Client: The target is an AraC family transcriptional regulator from Bacteroidaceae. The site mixes greasy helical side chains with charged groups and exposed backbone. How does a nanobody satisfy all three?

Target sequence: MIETLPSGIRLKNLIQSQHTEILSREKNNDKFLHLYDIGAYWVAFERSACRLNGLFSKSELTLFRVPDCVEYVVMASVPADEAEVCLSEFIILHDGIYRKVRSEHSLPTGDYRHWHEMAVRSVLL

Starting nanobody: QVQLQESGGGLVQPGGSLRLSCAASGTDIRYFNFGWYRQAPGKERELVASIVAFGGTNYAESVEGRFTISRDNVKNTLYLQMNSLKPEDTAMYYCRDNLTKSWGQGTQVTVSS

This is the structural model for those sequences.
Amino acid sequence: MIETLPSGIRLKNLIQSQHTEILSREKNNDKFLHLYDIGAYWVAFERSACRLNGLFSKSELTLFRVPDCVEYVVMASVPADEAEVCLSEFIILHDGIYRKVRSEHSLPTGDYRHWHEMAVRSVLL
Amino acid sequence: QVQLQESGGGLVQPGGSLRLSCAASGTDIRYFNFGWYRQAPGKERELVASIVAFGGTNYAESVEGRFTISRDNVKNTLYLQMNSLKPEDTAMYYCRDNLTKSWGQGTQVTVSS
Repeated sequence: MIETLPSGIRLKNLIQSQHTEILSREKNNDKFLHLYDIGAYWVAFERSACRLNGLFSKSELTLFRVPDCVEYVVMASVPADEAEVCLSEFIILHDGIYRKVRSEHSLPTGDYRHWHEMAVRSVLL
Repeated sequence: QVQLQESGGGLVQPGGSLRLSCAASGTDIRYFNFGWYRQAPGKERELVASIVAFGGTNYAESVEGRFTISRDNVKNTLYLQMNSLKPEDTAMYYCRDNLTKSWGQGTQVTVSS
């Protein structure tokens, strides 16, 4: 494990190598908060980004694109120390950088799609 | 398009109470983060209270125990209950949608004896 890699490089590597699996986990995700520890930050995507954004007032939203997808992917990030303090005891699965937390909050598709649209607009302004 | 309309401000004596309202349209307050901010003359806007969609609330030290942020999902309205008001609470109060960074027009609160 490369302990000195900056979080930005770790994020780029995560997206390049795992974007298909990441997005597959978010498809119809009604139950979980999928988190990825990239060093200085824990990050979440799409439905999990909406949930993470709704748990931390200081979470930050970022957009990226994957090949062959027209829509932006929304990512949320939280400082790792803050995420660890608040979420560690609720993690039900650890696998390398991946953390899984059971979501306590329903997120109906219509509400999620509205949130996603507003999030994309707010970042692109 | 998000629009926020504050109301409920006014003149009140020290120790009194007011409830501010922020009627929201173009957004669903259930799934978004909101805050109340205030700006006294000659000062910058400061956060007074915030509420996150799936978590709790946060308060400035100067108002903790006296102010309560809440929301009514049916009316799509954010509230700030202000108790034990002090002259230093005098300010223009604004609500803000933290995602879109949209502001209301503000409502004046004046606390004077």

Consultant: It starts with CDR1 near target Asp111 and Trp115, CDR2 against target Gly54, and CDR3 on target Met118 and Ala119. Numbering is sequential along each chain, not an antibody scheme. However believable, these structures and binding effects are computed, not measured. Each candidate is compared with the reference, the best design so far.

Client: What about Asp28Thr + Leu99Phe?

Consultant: Predicted affinity falls sharply. In CDR1, Asp28 sits near the like charge of target Asp111. In CDR3, Leu99 rests on target Met118 and Ala119, its backbone hydrogen-bonding to Ser122. The candidate has no reliable pose, so its new contacts are unknown.

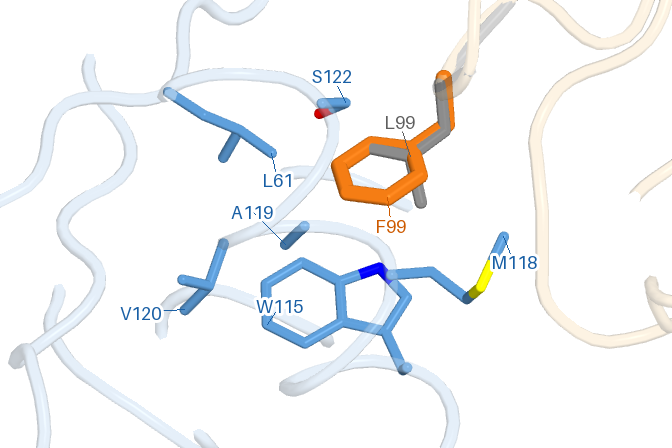
Leu99Phe overlaid on the reference pose, with the old side chain gray, the new one orange, and target residues including Met118 and Ala119 blue. Throughout, dashed lines are the polar contacts of just the one model drawn; the text counts only contacts that most of the models share.

Client: And Asp28Glu + Asn33Ser, both in CDR1?

Consultant: That ranks far worse. Glutamate keeps the negative charge near target Asp111, and serine may be too short for Asn33's hydrogen bond to the backbone of target Asn53. No dependable structure confirms this.

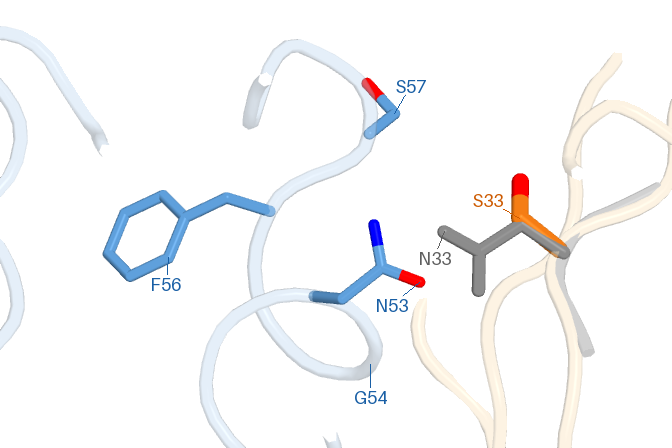
Asn33Ser overlaid on the reference pose, near target Asn53 and Gly54.

Client: How does Tyr31Val + Phe32His + Gly55Ile fare?

Consultant: It is expected to be a much weaker binder. Tyr31 lies against target Leu107 and hydrogen-bonds to Asp111, Phe32 covers target His114, Trp115 and Met118, and Gly55 shares a backbone hydrogen bond with target Gly54. The new arrangement is uncertain, but lost aromatic packing could contribute.

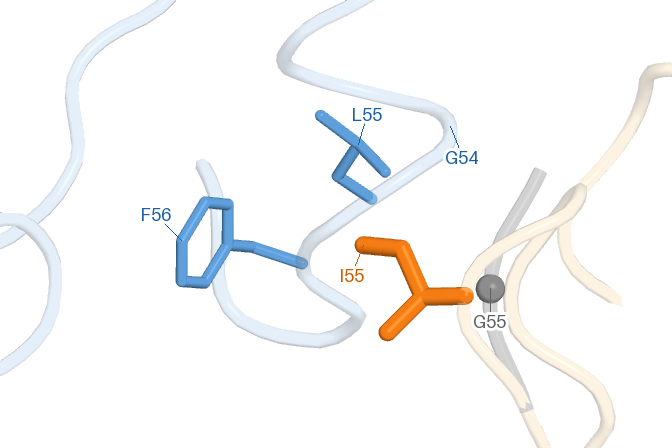
Gly55Ile overlaid on the reference pose, beside target Gly54, Leu55 and Phe56.

Client: Ala53Tyr + Leu99Val?

Consultant: This is predicted to bind more weakly, with no clear pose. Ala53 in CDR2 meets target Gly54 backbone to backbone, which may leave little room for a ring. Valine also has less reach than leucine toward target Met118.

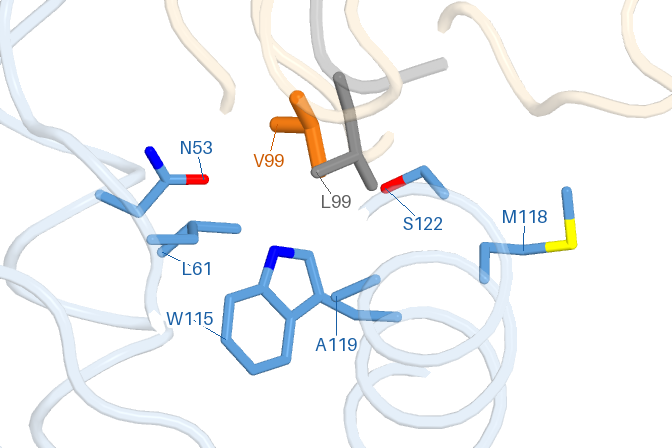
Leu99Val with target Trp115, Met118 and Ala119.

Client: What happens with Thr27Glu + Leu99Val?

Consultant: It ranks far worse. Thr27 in CDR1 only grazes target His114, so its contacts explain little, and the candidate cannot be placed reliably. Valine at 99 appears again, but never alone, so its share is unknown.

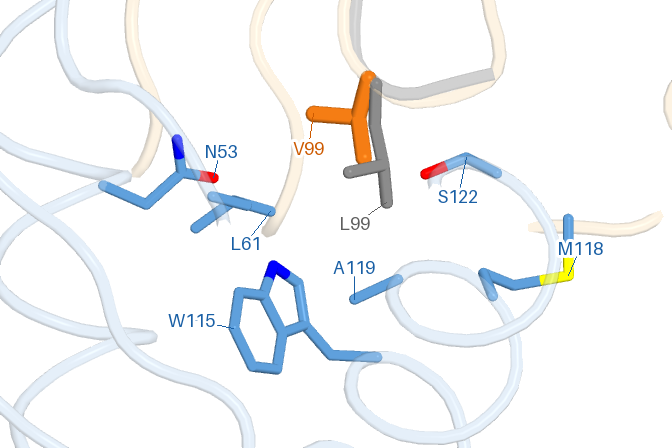
Leu99Val overlaid on the reference pose, near target Met118 and Ser122.

Client: And Tyr31Lys + Val52Tyr?

Consultant: The pair is predicted to destabilize the complex greatly. Lysine might pair with target Asp111, but gives up the ring lying on Leu107. Tyrosine may crowd the spot where CDR2's Val52 meets target Gly54, Leu55 and Ser57. Without a trustworthy pose, both are guesses.

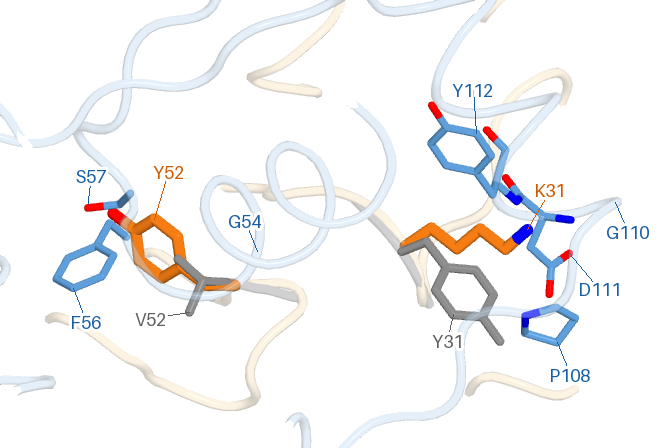
Tyr31Lys + Val52Tyr overlaid on the reference pose, with target Gly54, Ser57 and Asp111.

Client: What of Thr27Ile + Tyr31Trp + Leu99Gly?

Consultant: Predicted affinity falls, and the geometry is unresolved. Tryptophan is aromatic but may not reproduce tyrosine's hydrogen bond to target Asp111. Glycine leaves no side chain to cover target Met118 and Ala119.

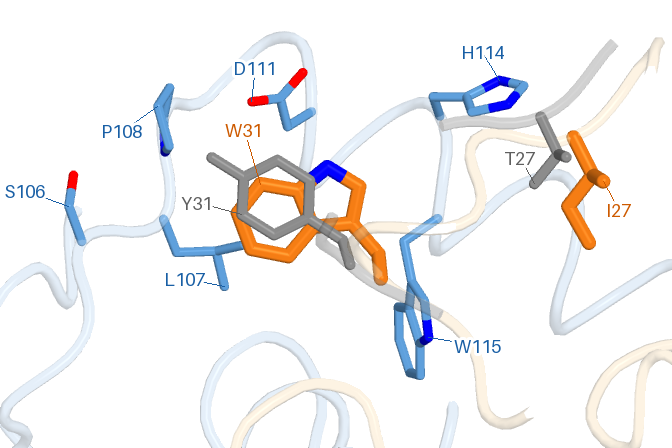
Tyr31Trp + Thr27Ile with target Leu107, Asp111 and His114.

Client: Asp28Trp + Phe54Tyr?

Consultant: It is predicted to bind far more weakly. Phe54 in CDR2 nestles against target Arg51, Gly54, Leu55 and His105, and tyrosine adds just a hydroxyl. Tryptophan removes the negative charge near target Asp111 but may be too bulky. No reliable pose settles it.

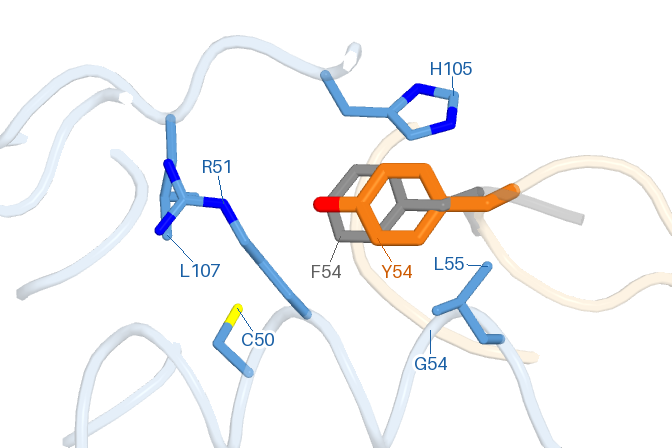
Phe54Tyr among target Arg51, Leu55 and His105.

Client: How about Thr27Ile + Phe54Tyr + Leu99Gln?

Consultant: This is predicted to bind more tightly and becomes the reference. Ile27 gains nonpolar contact with target Met118. Tyr54 keeps the ring's packing and the backbone bond to target Gly54, though not the one to His105. Gln99 exchanges nonpolar packing for hydrogen bonds to target Asn53 and Ser122. Elsewhere, Phe32 leaves target His114, and Gly55 loses its bond to target Gly54. No single mutation can take the credit, but Tyr54's presence here points toward Trp28 as the previous candidate's problem.

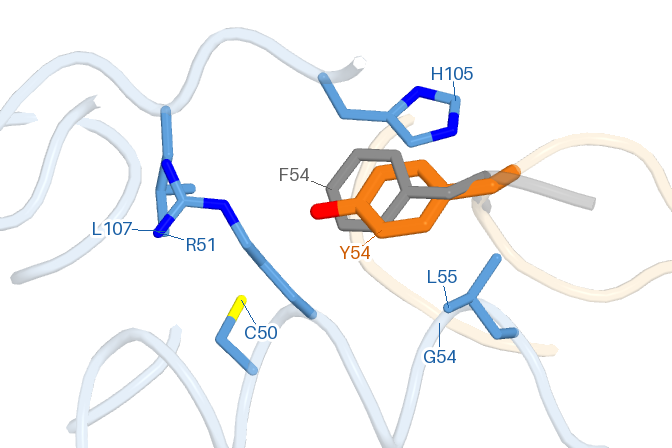
Phe54Tyr with target Arg51, Gly54, Leu55 and His105.

Client: From there, Tyr31Asp + Asn33Arg?

Consultant: That ranks far worse, with no settled pose. Aspartate would put a like charge where tyrosine hydrogen-bonds to target Asp111. Arginine may be too long to copy Asn33's bond to the backbone of target Asn53.

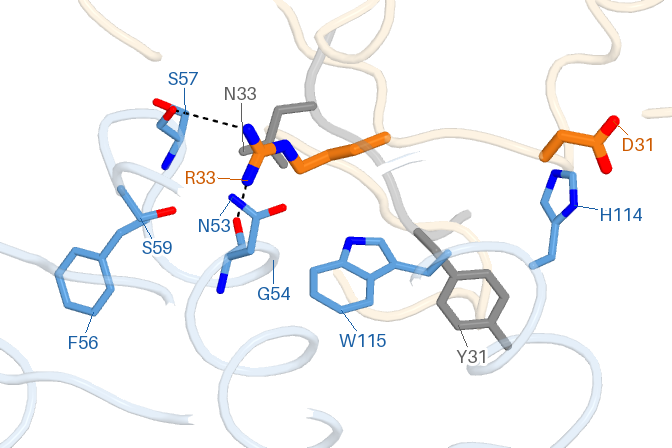
Asn33Arg + Tyr31Asp with target Asn53, His114 and Trp115.

Client: And Tyr54Thr + Gln99His?

Consultant: A much weaker binder is expected. Threonine probably cannot span target Arg51, Leu55 and His105 as a ring does, and the stiffer histidine may miss glutamine's bonds to target Asn53 and Ser122. Where either ends up is unclear.

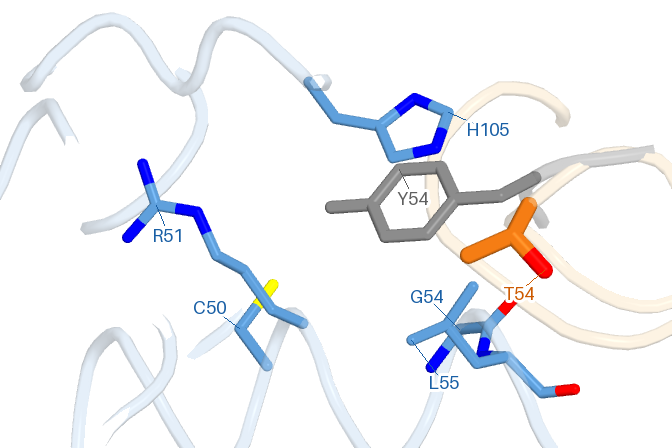
Tyr54Thr overlaid on the reference pose, near target Arg51 and His105.

Client: Ile27Lys + Ala53Leu + Tyr54Ile?

Consultant: Predicted affinity falls steeply. A charge replaces the nonpolar contact with target Met118, bulk arrives beside target Gly54, and the ring against target His105 disappears. Any could matter, and no credible pose separates them.

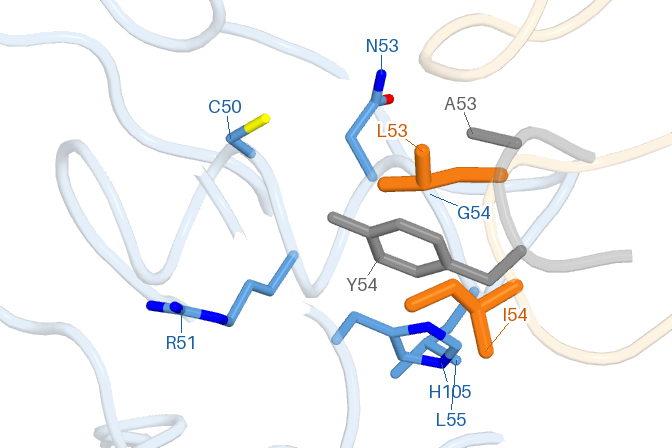
Tyr54Ile + Ala53Leu overlaid on the reference pose, with target Gly54, Leu55 and His105.

Client: What does Asp28Lys + Gln99Leu do?

Consultant: It is predicted to stabilize the complex greatly, and both mutations enter the reference. Lys28 lies against target Asp111 and forms a salt bridge, turning likely repulsion into attraction. Leu99 gives up the bond to target Asn53 but contacts Trp115, Met118, Ala119 and Ser122, with a backbone bond to that serine. The backbone of binder Gly26 also gains a bond to target His114. Since the starting design already has leucine, charge reversal is a tempting explanation, though it is not isolated.

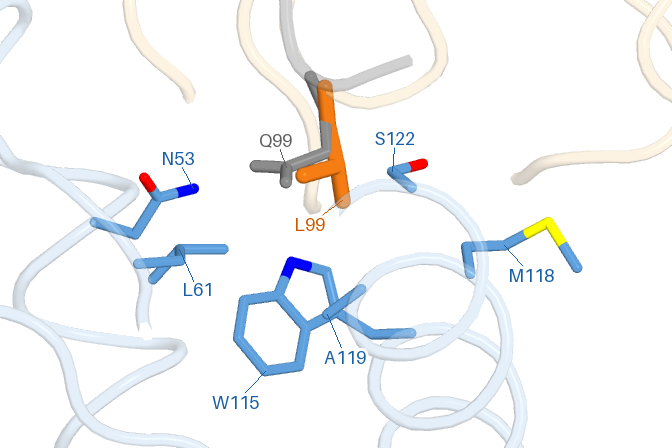
Gln99Leu with target Trp115, Met118, Ala119 and Ser122.

Client: And Ile27Thr + Tyr54Phe + Leu99Phe?

Consultant: This ranks far worse, and its pose is doubtful. Two mutations restore starting residues: Ile27 by now only brushes target His114 and Met118, and either ring at 54 can cover the same patch. That suggests phenylalanine fits leucine's place on the target helix poorly, although the reversions may contribute.

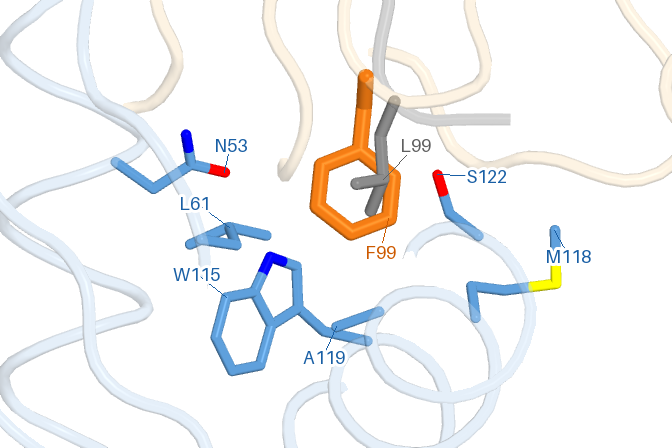
Leu99Phe beside target Trp115, Met118 and Ala119.

Client: Phe32Val + Tyr54Lys + Leu99Asn?

Consultant: It is predicted to bind much more weakly. The rings against target Trp115 and Leu55 both go, and a polar amide replaces leucine beside target Met118. Lost hydrophobic packing is plausible, but the new contacts cannot be assigned.

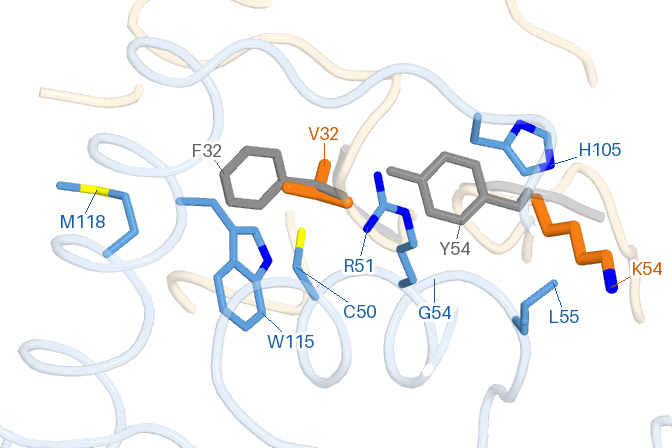
Tyr54Lys + Phe32Val overlaid on the reference pose, with target Arg51, Leu55 and Trp115.

Client: What about Tyr31Arg + Asn33Ser + Tyr54Asn?

Consultant: Predicted affinity drops a long way, with no firm pose. Any attraction between arginine and target Asp111 apparently cannot offset replacing both tyrosines and shortening the residue that bonds to target Asn53.

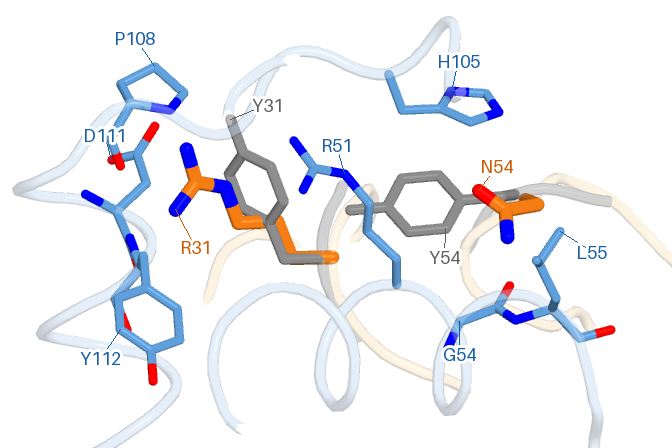
Tyr54Asn + Tyr31Arg overlaid on the reference pose, near target His105 and Asp111.

Client: How does Phe32Met + Leu99Ile compare?

Consultant: It is expected to be a far weaker binder. Met32 still touches target Trp115 and Met118. Ile99 keeps target Met118, Ala119 and the backbone bond to Ser122, but no longer packs against Trp115 or Ser122. Lys28 loses its packing on target Asp111 and takes over Gly26's backbone bond to target His114. These modest shifts don't fully explain so large a fall; side-chain shape may matter beyond greasiness.

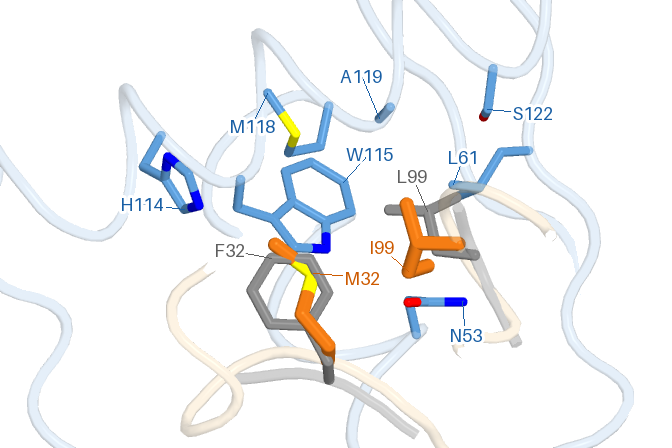
Leu99Ile + Phe32Met with target Trp115, Met118 and Ser122.

Client: And Lys28Thr + Ala53Thr?

Consultant: That is predicted to destabilize the complex severely. Thr28 loses the salt bridge to target Asp111 and merely skims His114. Thr53 still touches target Gly54 but loses the backbone bond, perhaps because its branched side chain holds the loop away. Phe32 regains target His114, while Gly26 and Leu99 lose their backbone bonds to the target. Either mutation could be responsible.

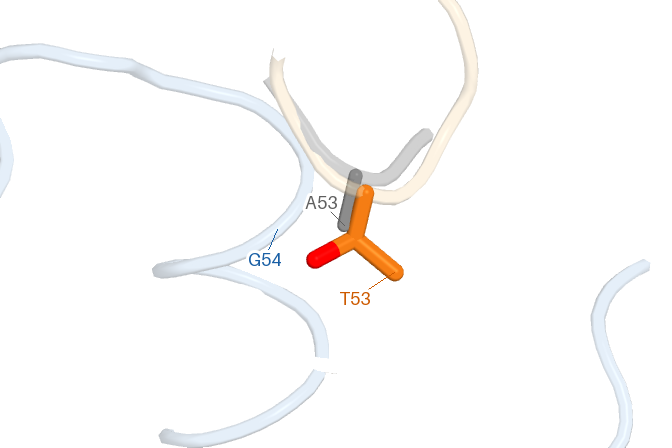
Ala53Thr beside target Gly54.

Client: Which design ranks best overall?

Consultant: The one carrying Thr27Ile + Asp28Lys + Phe54Tyr, with Leu99 restored. It is predicted to bind far more tightly than the start, and its interface is modelled with confidence.

Final sequence: QVQLQESGGGLVQPGGSLRLSCAASGIKIRYFNFGWYRQAPGKERELVASIVAYGGTNYAESVEGRFTISRDNVKNTLYLQMNSLKPEDTAMYYCRDNLTKSWGQGTQVTVSS

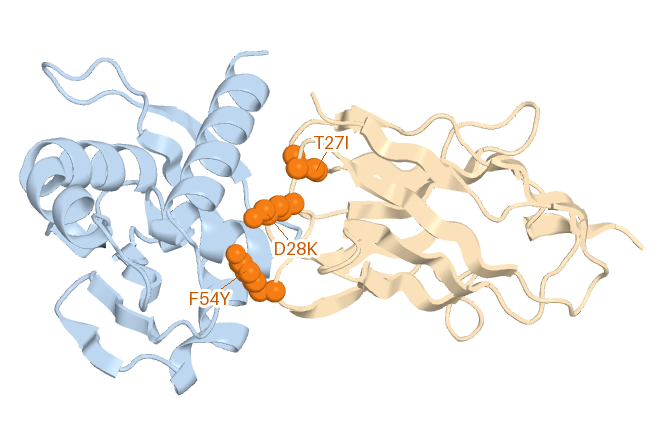
The whole final complex, with the target pale blue, the binder pale orange, and side chains that differ from the start as orange spheres.

Client: So what does this target want from a binder?

Consultant: The predictions favor lysine at binder position 28 opposite target Asp111, Tyr31 against target Leu107 and Asp111, and Phe32 and Leu99 on the helical face around target Trp115 and Met118. Along the target's exposed backbone, they favor Asn33 bonding to target Asn53, compact Val52 and Ala53 beside target Gly54, and an aromatic ring at binder position 54 reaching target Arg51, Leu55 and His105. The case for Ile27 is less clear.

They disfavor acidic residues facing target Asp111, loss of those aromatic rings, extra bulk at binder positions 52 and 53, and treating other hydrophobic residues as equivalent to Leu99. Because every candidate combines mutations, these preferences remain inferences.